# Mutating a minibinder against an acyl carrier protein

The target is an acyl carrier protein from unclassified Candidatus Omnitrophota.

Target sequence: MAAIKTENLEKELRSLIAEIIEVEEEKITLDASFVEDLGMDSMMALEILAAIEKKYKLRVPEEHLTKITNLKQVLNTTKEFLGKK

Starting binder sequence: SIERLFRRFRRFLESFGEFDEEFIEFFREFIEAPDEDVEDLIEYYLKRAEGNRDLSRFVLYVKLLLESIESEEDRRRMIRKLKELFAEVLEELQ

The predicted pose of the binder on its target:
Amino acid sequence: MAAIKTENLEKELRSLIAEIIEVEEEKITLDASFVEDLGMDSMMALEILAAIEKKYKLRVPEEHLTKITNLKQVLNTTKEFLGKK
Amino acid sequence: SIERLFRRFRRFLESFGEFDEEFIEFFREFIEAPDEDVEDLIEYYLKRAEGNRDLSRFVLYVKLLLESIESEEDRRRMIRKLKELFAEVLEELQ
């Protein structure tokens, strides 16, 4: 059950991020850099964090803004805060 | 384009489920400020909102949005669009 939820979370996050950065989902690999590889700007980073907080009803401390760097980091951060709910 | 940037901003604004009293005051002051004073108002709120995480992020986004627009005419148009949007939000909160 936990593994299934994790795979769904990864797919949901990839789709959400792809929409905000405006890139194809297939370009969003776990390690692809949002800034260096995908062209993310600072507004998009704020958009991604806000969208995650709304979708999963989370409050992520602002020190974690620096973790909006690739899908792997976003996934790990989101899982961390979902576990604290 | 201005239309794309405004669509992104609207989506960002909609991600905030509720607006506290400090947000409401920012919306009112933004609407009432002359267009030429809006950038100074933003800088004032970046300092004032330090203890309000959601407002700080919102005001920062507004600053970045306006800075991303190279044309002064287009920045003025965006300011007018933002004022209209904030007025709509305030009416819905009544």

All structures and binding changes described here are computed predictions, not laboratory measurements.

Trial 1. When arginine 8 to isoleucine and leucine 64 to valine are modeled together, the complex is greatly destabilized. In the starting design, our first baseline, Arg8 on helix 1 forms salt bridges with the target's Asp41 and Glu47 and rests against its Met44. Leu64 on helix 4 lies against the target's Ser42 and Met43. The mutant cannot be placed reliably on the target, so there are no new contacts to read. Losing the positive charge and shortening a packing side chain could each contribute, and both mutations are dropped.

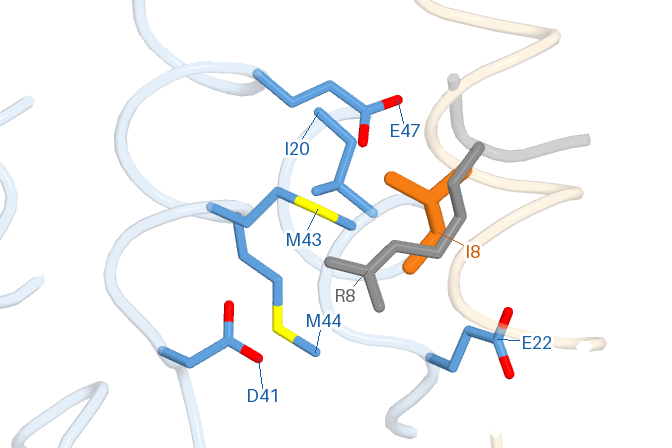
Arginine 8 to isoleucine near the target's Asp41, Met44 and Glu47, with the old side chain gray, the new one orange and target residues blue. Each close-up shows one of several predicted models, with close polar atoms joined by dashes; the text follows the consensus of the predictions, so the two can differ.

Trial 2. For arginine 11 to leucine, the predicted effect on binding is neutral. Arg11, on helix 1, only grazes the target's Glu47, and leucine makes no lasting contact. An arginine near an acidic residue need not be doing much work. The baseline stands.

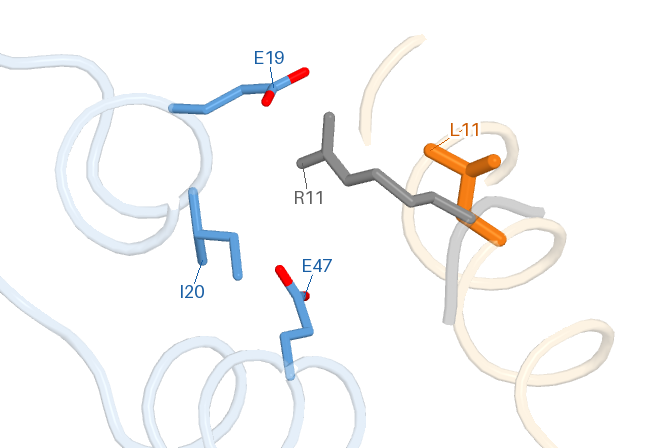
Arginine 11 to leucine, with the target's Glu19, Ile20 and Glu47.

Trial 3. Carrying serine 15 to leucine, the binder is predicted to bind more strongly than the baseline. Ser15, on helix 1, scarcely reaches the target's Ala50 and Lys54, whereas leucine settles against Ala50, Ala51 and Lys54. Alanines leave room on a helix surface, and a larger nonpolar side chain can cover them along with the hydrocarbon stem of a lysine, which probably explains the gain. Elsewhere, the binder's Arg53 picks up packing against the target's Arg59. Leu15 joins the baseline.

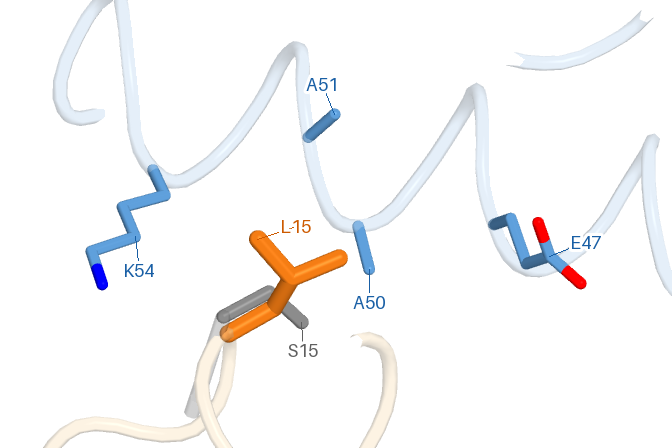
Serine 15 to leucine, with the target's Ala50, Ala51 and Lys54.

Trial 4. With arginine 53 to glutamine, the binder is expected to be an essentially unchanged partner for the target. Arg53, on helix 4, forms a salt bridge with the target's Glu53 and hydrogen-bonds to its Val60 backbone, but also lies against the like-charged Arg59. Glutamine gives up both the attraction and the repulsion while hydrogen-bonding to the backbone of Val60 and Glu62. The losses and gains seem to cancel, and the baseline keeps arginine.

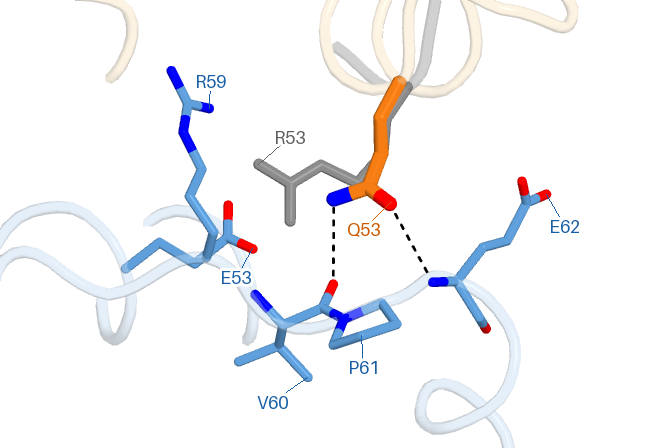
Arginine 53 to glutamine, with the target's Glu53, Arg59, Val60 and Glu62.

Trial 5. Modeling arginine 53 to glutamine together with leucine 82 to alanine stabilizes the complex. Gln53 again hydrogen-bonds to the target's backbone at Val60 and Glu62, and now also nestles against Pro61 and Glu62. The binder's position 82, on helix 5, has no stable target contact as either residue. Since glutamine alone was neutral, Ala82 may help indirectly, perhaps by changing how the binder's helices settle, but it is not tested alone and the contacts leave its role unexplained. Both mutations enter the baseline.

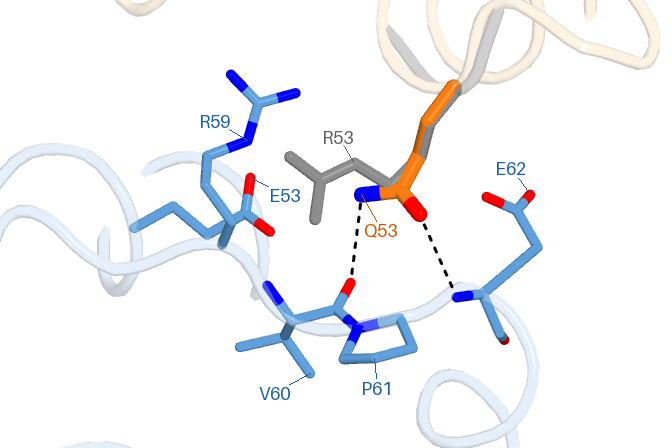
Arginine 53 to glutamine, with the target's Val60, Pro61 and Glu62.

Trial 6. Tyrosine 61 to phenylalanine is computed to be unfavorable for binding. Tyr61, on helix 4, packs against the target's Met43, Leu46 and Glu47 and hydrogen-bonds to Glu47. Phenylalanine preserves the packing but lacks the hydroxyl, so the missing hydrogen bond is the likeliest cause. The binder's Arg57 also ends up near the target's like-charged Arg59, which may add to the cost. Tyrosine stays.

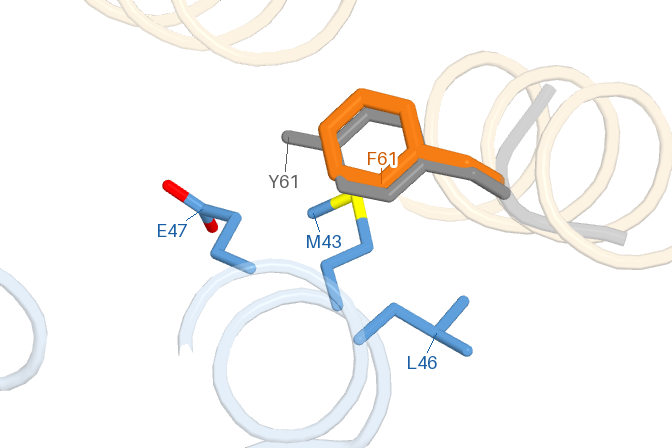
Tyrosine 61 to phenylalanine, with the target's Met43, Leu46 and Glu47.

Trial 7. With arginine 10 to lysine and arginine 48 to lysine, the predicted interaction matches that of the baseline. These binder positions, on helices 1 and 3, do not engage the target before or after, and both swaps conserve charge. Neither is carried forward.

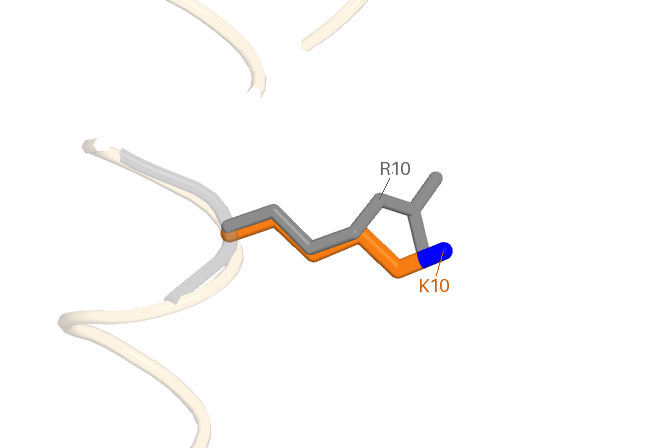
Arginine 10 to lysine, with no target residue close enough to draw.

Trial 8. Given arginine 57 to tyrosine and leucine 64 to methionine, the binder is expected to be a looser partner. In the baseline, Arg57 on helix 4 lays its stem on the target's Leu46 and Leu49, forms salt bridges with Glu53 and Glu62, and hydrogen-bonds to the Val60 backbone. Tyrosine packs against Leu46, Leu49 and Glu62 but makes none of those polar interactions. The binder's Met64 keeps leucine's contacts with the target's Ser42 and Met43 and adds Leu46. The lost arginine interactions are the more obvious suspect, though the pairing prevents a firm assignment. Both are discarded.

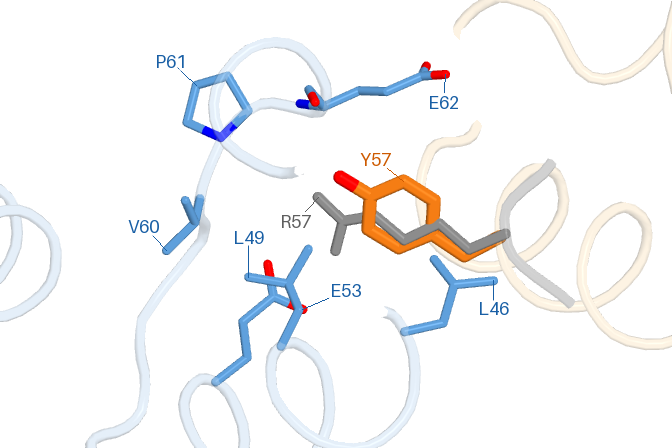
Arginine 57 to tyrosine, with the target's Leu46, Leu49, Glu53, Val60 and Glu62.

Trial 9. When leucine 55 to alanine is modeled, the complex is essentially unaffected. Position 55 belongs to the binder's helix 4, which supplies much of the interface, yet neither side chain holds a contact with the target. Sitting on a binding helix does not make a residue a binding residue. The baseline is unchanged.

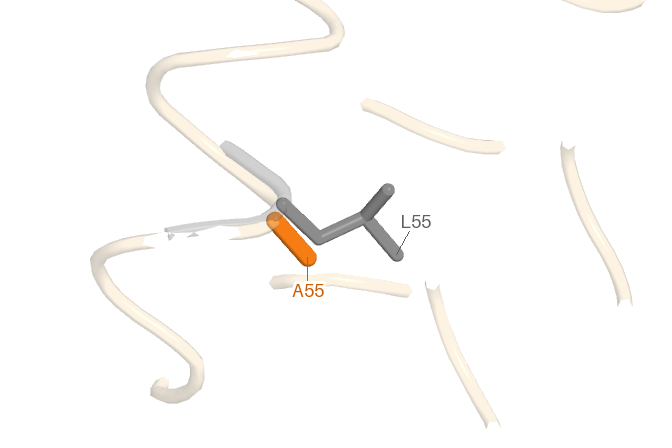
Leucine 55 to alanine, with no target residue within drawing range.

Trial 10. The computed call on glutamate 39 to aspartate is neutral. The mutation shortens an acidic side chain on the binder's helix 3, where neither version engages the target. Glu39 remains.

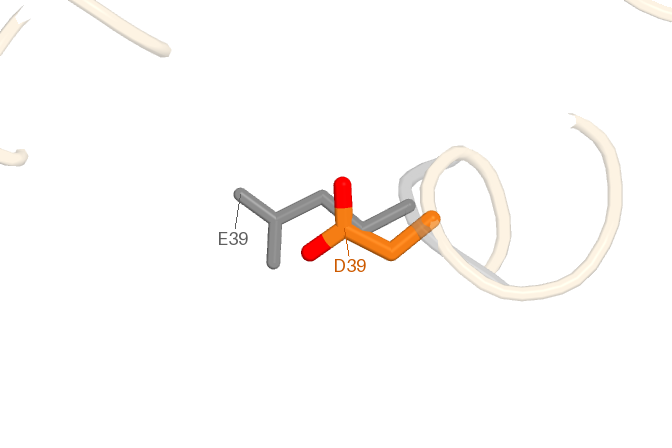
Glutamate 39 to aspartate, with no target residue near enough to show.

Trial 11. Carrying tyrosine 61 to methionine, the binder forms a far weaker predicted interaction than the baseline. Methionine still touches the target's Met43 and Leu46, but loses both the hydrogen bond and the packing with Glu47. The binder's Gln53 also loses its hydrogen bond to the target's Glu62 backbone. Set beside the smaller penalty for phenylalanine, this suggests that the ring and the hydroxyl each contribute. Tyr61 is retained.

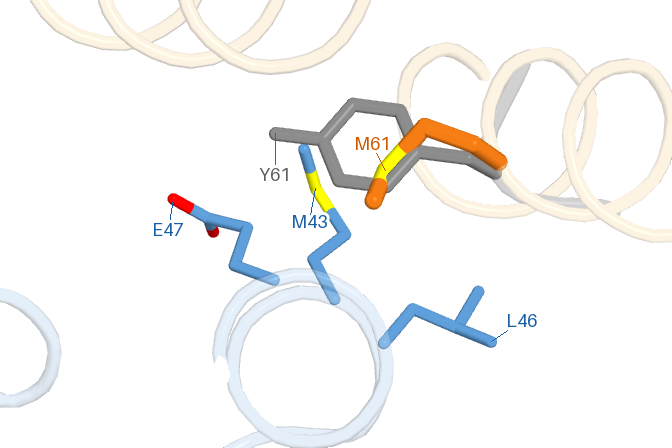
Tyrosine 61 to methionine, with the target's Met43, Leu46 and Glu47.

Trial 12. If leucine 5 to valine and leucine 65 to isoleucine are introduced, the target is predicted to find the binder a looser partner. Leu5, on helix 1, just brushes the target's Met43, and valine loses that touch. On helix 4, Ile65 packs on Met43 as leucine did, while the binder's Arg57 comes away from the target's Leu46. Both new residues branch close to the backbone, which suits helices less well and might shift the packing, but the local contacts explain little. Neither is kept.

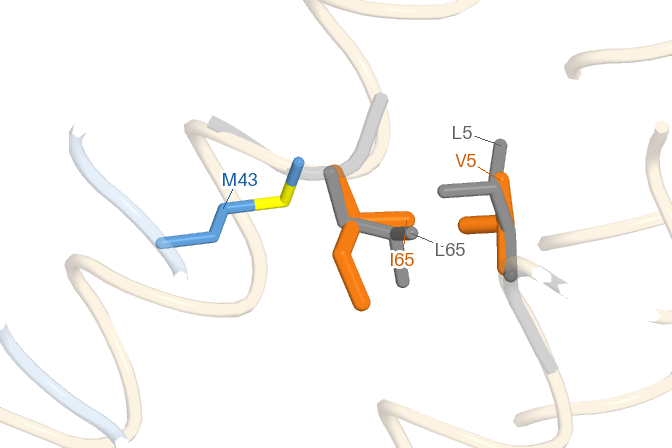
Leucine 65 to isoleucine and leucine 5 to valine, with the target's Met43.

Trial 13. Modeled together, arginine 8 to tyrosine and leucine 15 to lysine severely destabilize the complex. Tyr8 gives up arginine's contacts with the target's Asp41, Met44 and Glu47, instead packing on and hydrogen-bonding to Glu22. Lys15 still touches the target's Ala51, leaves Ala50 and Lys54, and forms a salt bridge with Glu47. Meanwhile the binder's Tyr61 loses its hold on Glu47 altogether. The new salt bridge apparently cannot make up for these losses, although the blame cannot be divided between the mutations. The baseline stands.

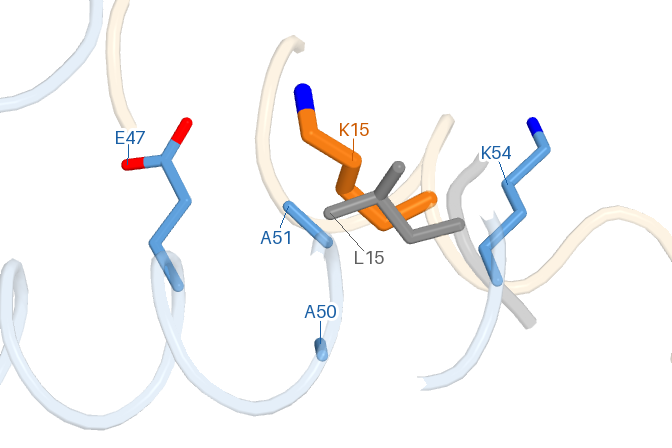
Leucine 15 to lysine, with the target's Glu47, Ala50, Ala51 and Lys54.

Trial 14. Aspartate 40 to glutamate with leucine 65 to methionine is predicted to be neutral for binding. The binder's position 40, on helix 3, stays out of contact, and Met65 takes over leucine's packing on the target's Met43. A flexible nonpolar side chain seems an adequate substitute here, but the pair offers no gain and is not adopted.

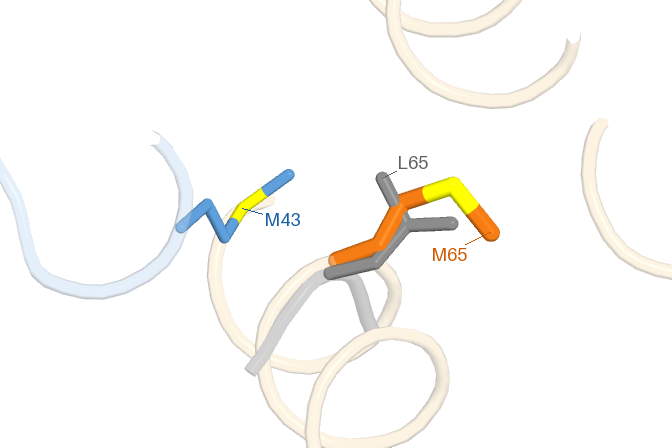
Leucine 65 to methionine, with the target's Met43.

Trial 15. Carrying aspartate 74 to alanine, the binder is computed to bind about as well as the baseline. Neither residue at this helix 5 position makes a lasting target contact, so removing the charge appears to matter little. Asp74 stays.

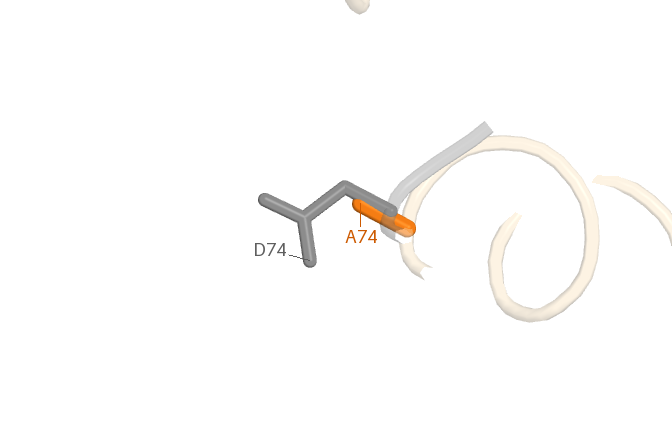
Aspartate 74 to alanine, with no target residue close enough to appear.

Trial 16. With arginine 57 to serine and leucine 65 to isoleucine, the binder is expected to be a looser partner. Serine only skims the target's Leu46 and Glu62, giving up arginine's packing, salt bridges and backbone hydrogen bond. The binder's Ile65 still rests on the target's Met43. The loss of Arg57 is a plausible cause, but Ile65 also appeared in the unfavorable pair of trial 12 and may share responsibility. Both are dropped.

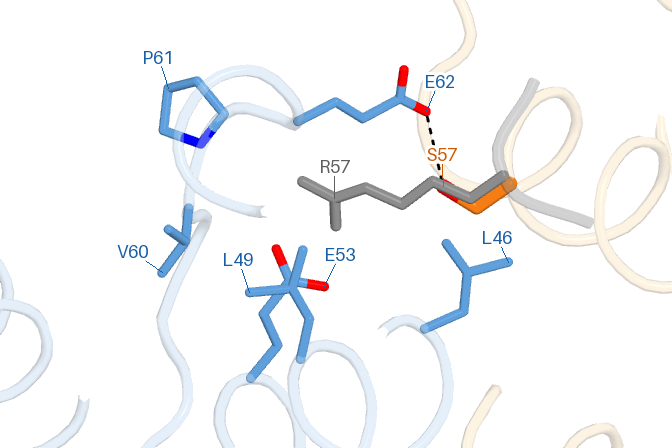
Arginine 57 to serine, with the target's Leu46, Leu49, Glu53 and Glu62.

The best design overall is the baseline from trial 5, which carries serine 15 to leucine, arginine 53 to glutamine and leucine 82 to alanine. It is predicted to bind better than the starting design, with a confidently modeled interface.

Final binder sequence: SIERLFRRFRRFLELFGEFDEEFIEFFREFIEAPDEDVEDLIEYYLKRAEGNQDLSRFVLYVKLLLESIESEEDRRRMIRKAKELFAEVLEELQ

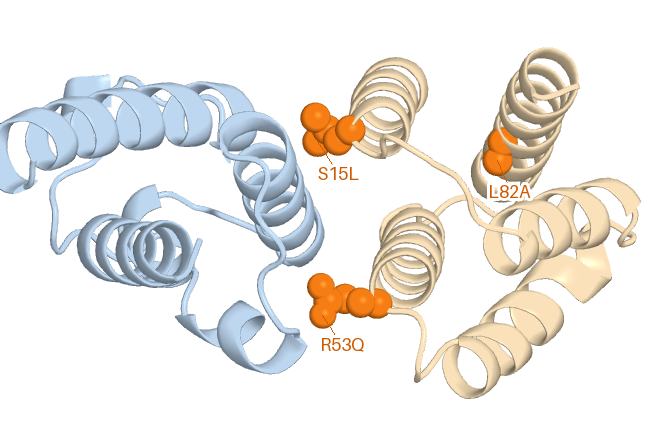
The final complex, with the target pale blue, the binder pale orange and the side chains that differ from the start as orange spheres.

The predictions favor a binder that covers the target's nonpolar helical surface with helices 1 and 4 while pairing with the acidic residues around it. The binder's Phe12, Leu60, Leu64 and Leu65 together cover the target's Met43, Leu46 and Ala50, and leucine at binder position 15 extends that cover over Ala51 and Lys54 better than serine does. Binder position 61 favors tyrosine, whose ring packs while its hydroxyl bonds to the target's Glu47. Arginines supply the main charge pairing: the binder's Arg4 with the target's Glu22, Arg8 with Asp41 and Glu47, and Arg57 with Glu53 and Glu62. Glutamine at binder position 53 suits the target's backbone at Val60 and Glu62, though its predicted benefit appears only alongside Ala82.

The predictions argue against replacing the binder's Tyr61, even with phenylalanine. They also discourage replacing Arg8 or Arg57, putting lysine at position 15, or using valine or isoleucine at positions 5, 64 and 65, though that evidence comes entirely from paired mutations. Mutations confined to positions that do not touch the target leave predicted binding about where it was.